The target is GTPases-Sulfate adenylate transferase subunit 1 from Methanosarcina, possibly just one domain of it.

Target sequence: MHRKRYSVTAEKALEHANAHMINFISTNTPGLENWTEAYIDPKPLELYDPSGRKLYYQFSVYKNSNLIGRIYIGADKKMGHSVQLVELDSKPFDAAKAIKKSIEIAKNEYPDGKIKSTQLVVYDYPAIGVMTVVKDKTTGNEYRIAVLTVVLLLIGDHNAAINILRLGLQSVAKA

Starting minibinder sequence: MSWRTLQVKVLVDEDGTRHRFYIGRYPGDPDVSVIQVIEAPDGRRVFRPPRRLRDLGIVDEDELDAWAYRAFLATRHILRR

Nothing here is measured in a laboratory: every structure and outcome is a computed prediction.

The first variant is Y22E/R51Y. The binder's Y22, on strand 2, rests against target P30, while its loop residue R51 touches and hydrogen-bonds to target H81. Predicted binding is examined, and the result is a loss relative to the starting design. The variant cannot be placed reliably on the target. A charged glutamate is probably a poor partner for proline's nonpolar ring, but either edit could be responsible.

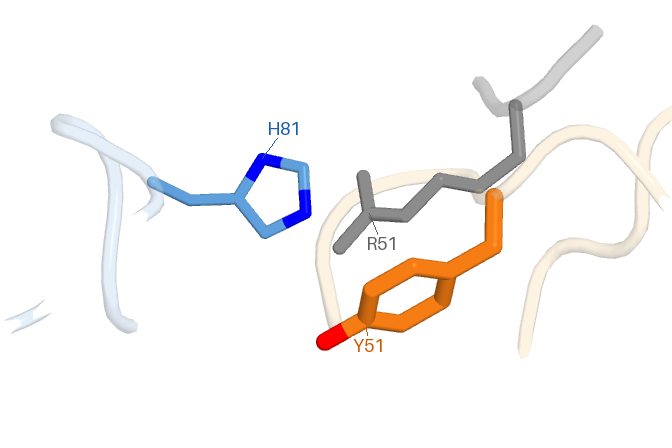
R51Y near target H81, with the old side chain in gray, the new one in orange and the target in blue. In every panel, a dashed line is a polar contact in that particular model; the description keeps to bonds found in a majority of the models.

R44Y/R48M alters two arginines on the binder. R44, on strand 4, grazes target D89 and L152, and R48, in the following loop, grazes target Q84 and L85. Under these edits, predicted binding is better. Y44 hydrogen-bonds to target E87 and lies against D89, M48 meets target L85, and the binder's Y26 gains contact with target T29. Closer packing at either edited position may explain the gain. This variant becomes the best design so far.

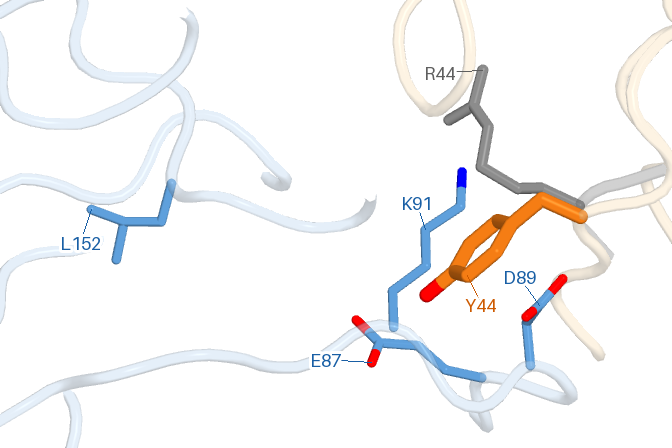
R44Y with target E87, D89, K91 and L152.

Next comes F47V/P49V. The binder's F47, on strand 4, sits among target F24, T29, L32, V86 and L88, and its backbone hydrogen-bonds to that of V86. Its loop residue P49 touches target V83 and Q84. The computed verdict is a large loss, and no dependable model of the complex emerges. Valine is probably too short to fill the largely hydrophobic pocket around position 47, though removing the proline may also loosen the loop.

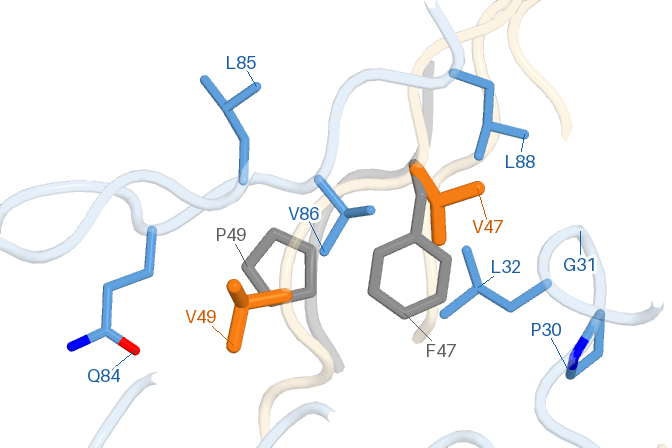
F47V/P49V with target residues including L32, Q84, V86 and L88.

F47I/H77R changes the same pocket residue along with the binder's helical H77, which hydrogen-bonds to target D124 and the backbone of Y125. In the prediction, this variant falls far short of the best design so far. Its position on the target is again uncertain. Isoleucine, like valine, branches close to the backbone, so the pocket may need reach and shape as well as hydrophobicity. A contribution from H77R cannot be excluded.

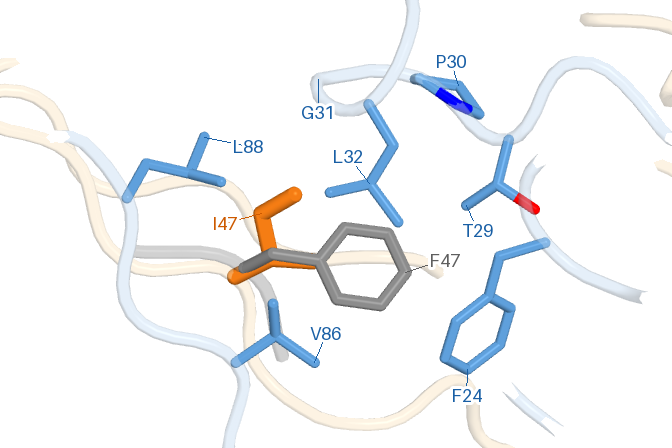
F47I with target residues including F24, L32, V86 and L88.

P50R replaces a binder loop proline that lies against target F24. The result for modelled binding is a large loss relative to the best design so far. No reliable binding arrangement is found, and here a single edit is responsible. Proline probably both restrains the loop and offers a compact nonpolar surface to the aromatic ring, a role that a long, flexible, charged arginine fills poorly.

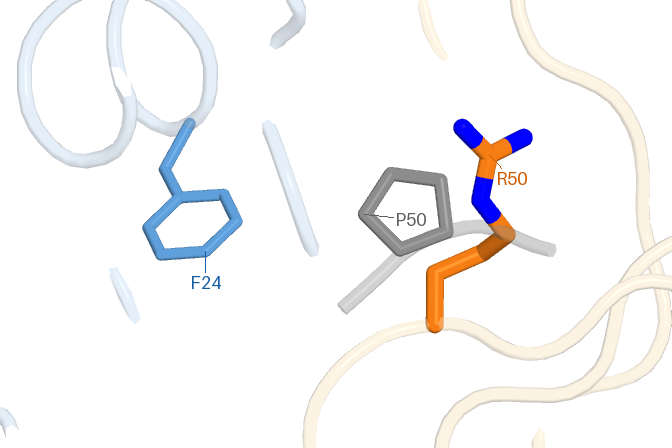
P50R beside target F24.

In Y44H/I78V, the binder's Y44 starts out hydrogen-bonded to target E87 and against D89, while I78, on the helix, touches target Y125. With these edits, predicted binding is about the same. H44 stays against D89 and hydrogen-bonds to it instead, and V78 still reaches Y125. Both replacements seem to retain enough of the original chemistry. Neither is carried forward.

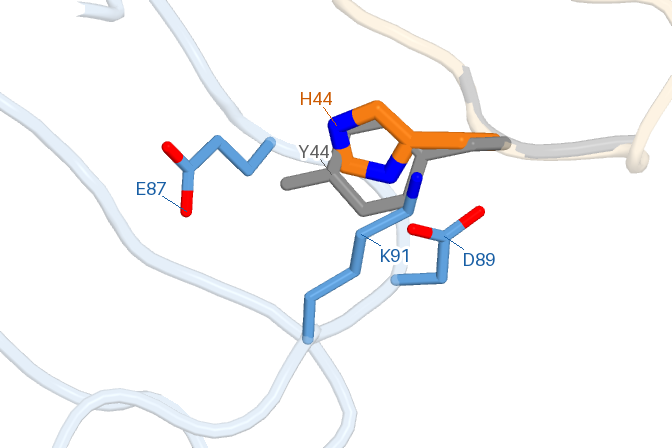
Y44H with target E87, D89 and K91.

Y44N changes that tyrosine alone, testing its contacts with target E87 and D89. The computed verdict is neutral. N44 only brushes target D89 and K91, while the binder's R45 gains packing against D89. The tyrosine's ring and hydrogen bond therefore appear dispensable. The earlier gain may have come from removing R44 near the positively charged target K91, or from R48M. Y44 stays.

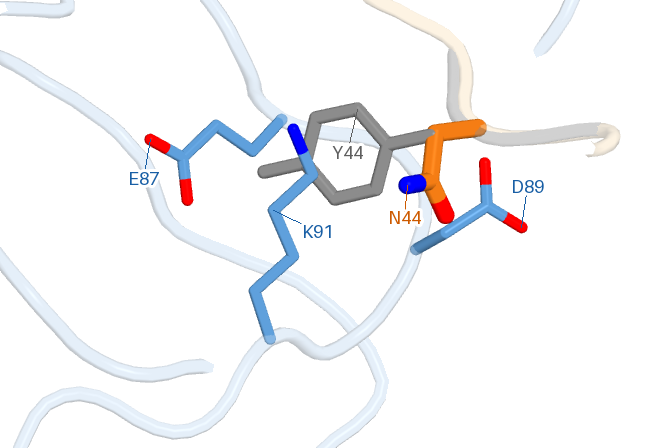
Y44N with target E87, D89 and K91.

Y22F removes the hydroxyl from the binder's ring that rests on target P30. This variant is predicted to outperform the best design so far. F22 keeps the same contact, so the contacts alone do not explain the gain. A wholly nonpolar ring plausibly suits the proline better, which would also fit the loss with Y22E/R51Y. The edit is carried forward.

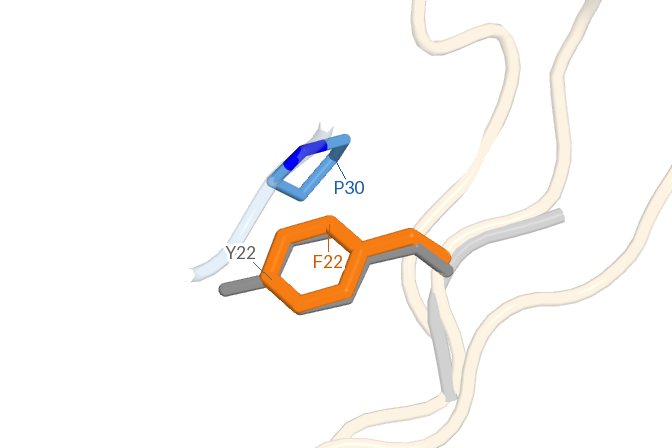
Y22F against target P30.

R45Y/V46I changes neighbors on the binder's strand 4. R45 pairs its backbone with target L88, lies against that residue and forms a salt bridge with target D89, while V46 touches target L85. For predicted binding, the result is a loss. Y45 keeps the L88 contacts but cannot form the salt bridge, and I46 meets target Y125 instead of L85. The binder's Y44 gains contact with target L88, but its P27, F47 and M48 lose contact with target T27, L88 and L85, respectively. The missing charge pair and the disturbed packing are both plausible causes.

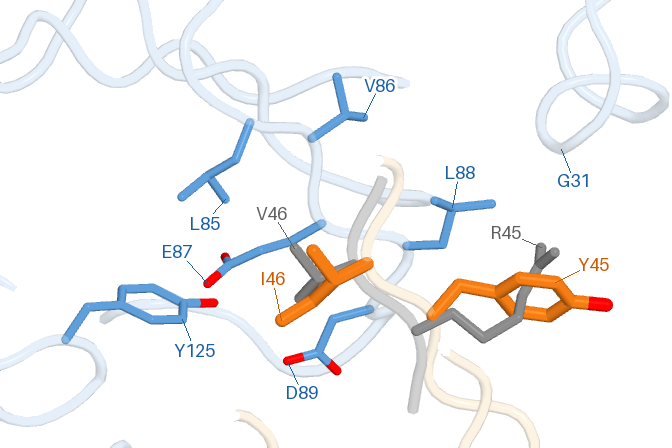
R45Y/V46I with target residues including L85, L88, D89 and Y125.

H77N/L79I lies near the binder's C-terminus, where H77 hydrogen-bonds to target D124 and the backbone of Y125, and L79 touches target L152. Under these edits, modelled binding is essentially unaffected. N77 only skims target P126 and L153, I79 has no consistent partner, and the binder's S2 leaves target N28. These contacts apparently contribute little, which points to F47I as the likelier problem in F47I/H77R. Neither edit is kept.

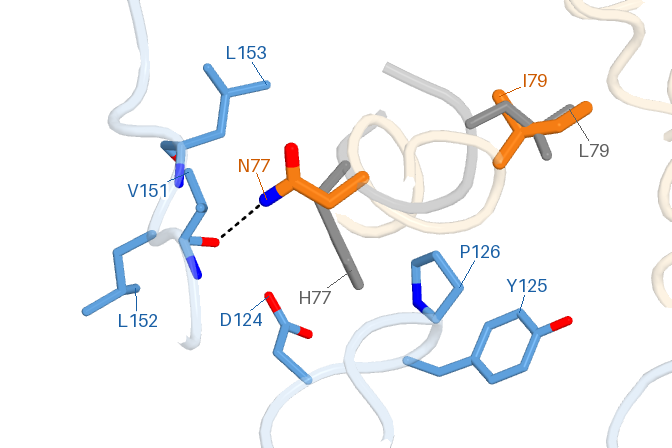
H77N/L79I, with the old binder overlaid on the new pose, near target D124, Y125, P126, L152 and L153.

F47M/A68L combines an edit in the pocket around target F24, L32, V86 and L88 with one at the binder's helical A68, which has no regular target contact. The computed verdict is a gain. M47 keeps those pocket contacts and the backbone bond to V86, though it no longer touches target T29. The binder's V46 gains contact with target E87, and its M48 leaves target L85. Long, unbranched methionine may adapt to the pocket as valine and isoleucine cannot. L68 also stays clear of the target but could help through the binder's fold, so the credit cannot be divided. Both edits are retained.

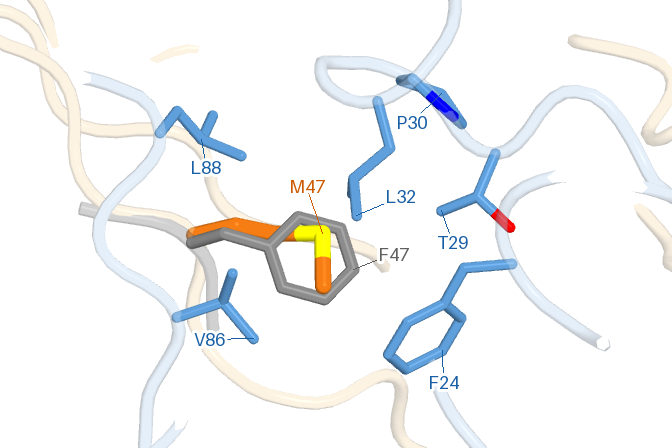
F47M with target residues including F24, L32, V86 and L88.

In Q7R/M48R/R51M, the binder's Q7, on strand 1, has no lasting target contact, M48 now only brushes target Q84 and L85, and R51 touches target H81. This variant's predicted binding surpasses that of the best design so far. R7 stays clear of the target, R48 grazes L85 and M51 grazes H81, which explains little. Elsewhere, the binder's V37, P49 and I78 gain contact with target L88, H81 and P126, respectively, while its Y44 loses a hydrogen bond to the backbone of target D89. The gain may thus be indirect, and methionine at 48 appears unnecessary. All three edits go forward.

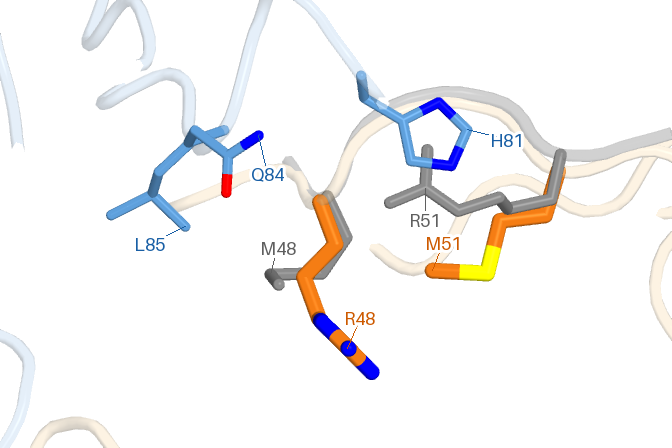
M48R/R51M with target H81, Q84 and L85.

P27S/R45H/M47E alters the binder's loop residue P27, which touches target T27, its R45, which forms the salt bridge with target D89, and its pocket residue M47. The result is a large predicted loss relative to the best design so far. The complex cannot be modelled with confidence. Burying glutamate among hydrophobic side chains should be costly, and mostly uncharged histidine is a weak substitute for arginine, but the three effects cannot be separated.

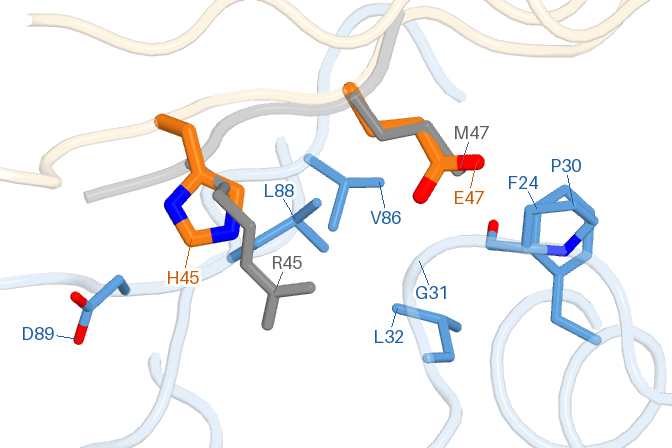
M47E/R45H with target residues including F24, L32, V86, L88 and D89.

P27H/A40I/I78E changes the binder's P27 against target T27, its A40 on strand 3, which just reaches target I155, and its I78 against target Y125 and P126. With these edits, predicted binding is far worse. No trustworthy placement is obtained. Position 78 tolerated valine, so a charge against two rings is one plausible cause. Losing the loop proline or adding bulk at 40 could also matter.

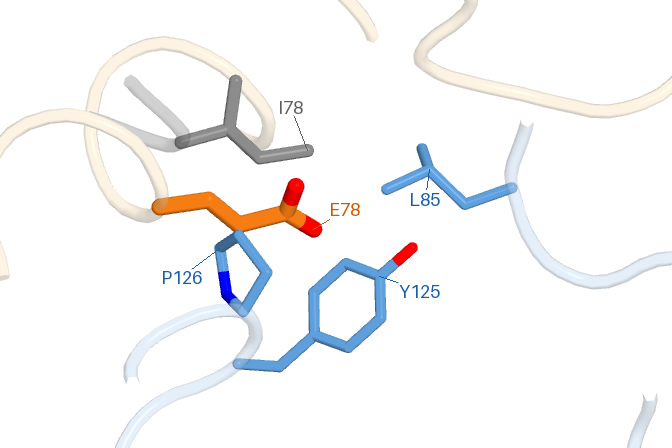
I78E, with the variant overlaid on the earlier design's pose, near target L85, Y125 and P126.

In P49T/R80K, the binder's P49 lies against target H81, V83 and Q84, and its R80 lightly touches target L152. The computed verdict is a loss. T49 keeps the H81 contact and hydrogen-bonds to the backbone of V83 but no longer nestles against V83 and Q84. K80 grazes target V150, and the binder's Y44 gains contact with target S90. Since R80K is a conservative edit at a marginal contact, the likelier explanation is that a hydrogen bond does not make up for proline's fit and rigidity.

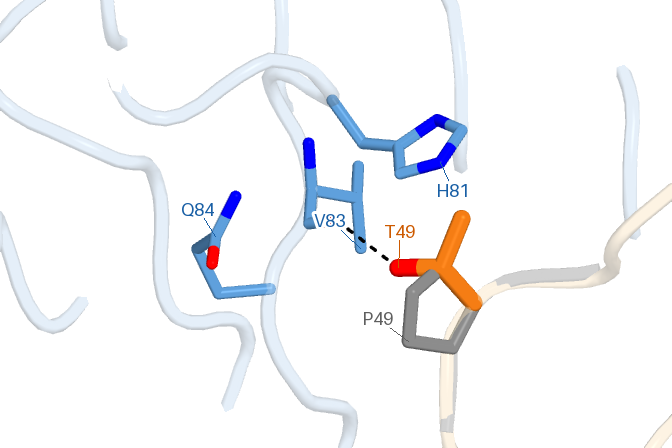
P49T with target H81, V83 and Q84.

R45L/R80I replaces the binder's R45, which engages target L88 and D89, and its R80, at the edge of target L152. In the prediction, this variant greatly underperforms the best design so far. L45 preserves the backbone pairing and packing with L88 but loses D89, and I80 has no stable contact. The binder shifts, and its V37, Y44 and I78 part from target L88, K91 and Y125, respectively. Every variant replacing R45 has fared worse, which suggests that the salt bridge helps hold the binder in place, although none isolates it.

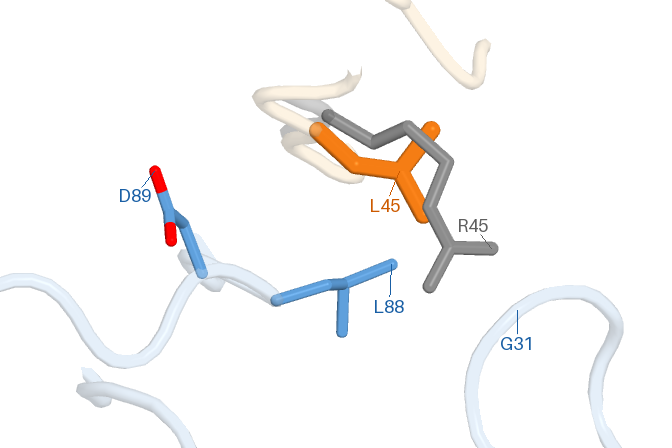
R45L with target G31, L88 and D89.

M47I/R81M edits the binder's pocket residue, set among target F24, T29, L32, V86 and L88, and its terminal R81, which touches target V150. Modelled binding shows a large loss relative to the best design so far. The variant has no reliable position on the target. Isoleucine at 47 has now accompanied a large loss with two different partner edits, strengthening the inference that its shape does not suit the pocket.

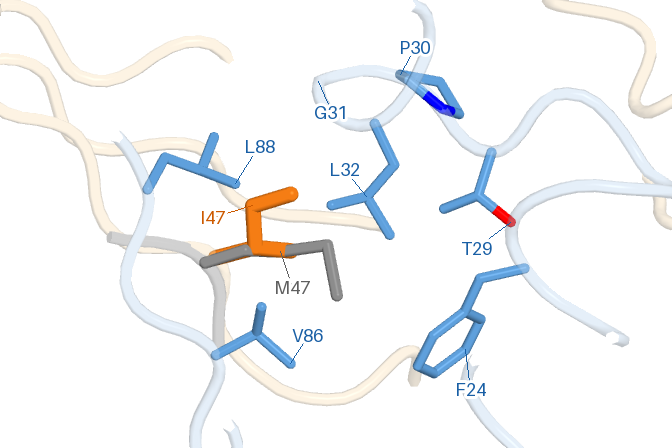
M47I with target residues including F24, L32, V86 and L88.

In D42T/Y44R, the binder's loop residue D42 starts with a salt bridge to target K91. Its Y44 hydrogen-bonds to target E87 and lies against E87, D89, K91 and I155. Under these edits, predicted binding is worse. T42 has no persistent contact, and R44 only brushes target D89, Y125 and P126. The binder's V46 and R81 gain contact with target Y125 and P126, while its V37 and I78 lose target L88 and P126. Removing a negative charge and adding a positive one near K91 is a likely cause, consistent with the tolerance of uncharged residues at 44.

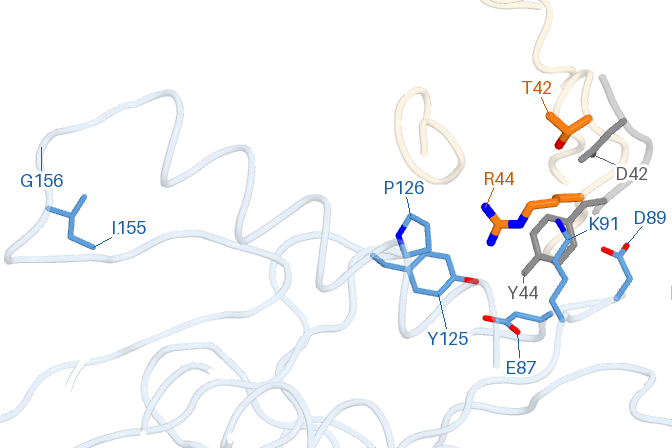
Y44R/D42T with target residues including E87, D89, K91, Y125 and P126.

The best design overall is the one produced by Q7R/M48R/R51M. It differs from the start by Q7R/Y22F/R44Y/F47M/R51M/A68L, position 48 having returned to arginine. Its predicted binding is far better than the starting design's, and its interface is modelled with confidence.

Final sequence: MSWRTLRVKVLVDEDGTRHRFFIGRYPGDPDVSVIQVIEAPDGYRVMRPPMRLRDLGIVDEDELDAWLYRAFLATRHILRR

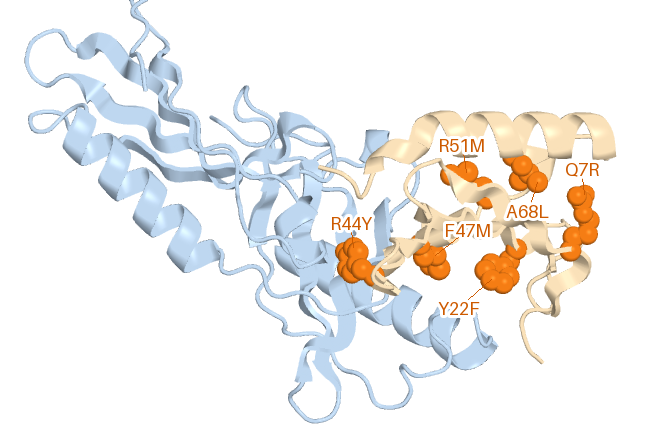
The final complex, with the target in pale blue, the binder in pale orange and the side chains that differ from the start as orange spheres.

For this target, the predictions favor a binder strand whose backbone pairs with target V86 and L88 through positions 47 and 45. Binder position 47 calls for a hydrophobic side chain with enough reach, methionine or phenylalanine, to fill the pocket formed by target F24, L32, V86 and L88. Position 45 does best with arginine facing target D89. Position 44 accepts tyrosine, histidine or asparagine, and aspartate at 42 complements target K91.

Around this strand, the predictions favor nonpolar rings. The binder's P49 lies against target H81, V83 and Q84, its P50 against target F24, and its F22 against target P30. Binder W3, Y26 and I35 also cover the target loop from T27 to P30, although they are never varied. Isoleucine or valine at binder position 78 suits target Y125, whereas the contacts of 77 and 79 appear expendable.

The clearest edit to avoid is arginine at binder position 50. On evidence from combined edits, the predictions also disfavor valine, isoleucine or glutamate at 47, glutamate at 22 or 78, replacement of R45, P27 or P49, and added positive charge near target K91.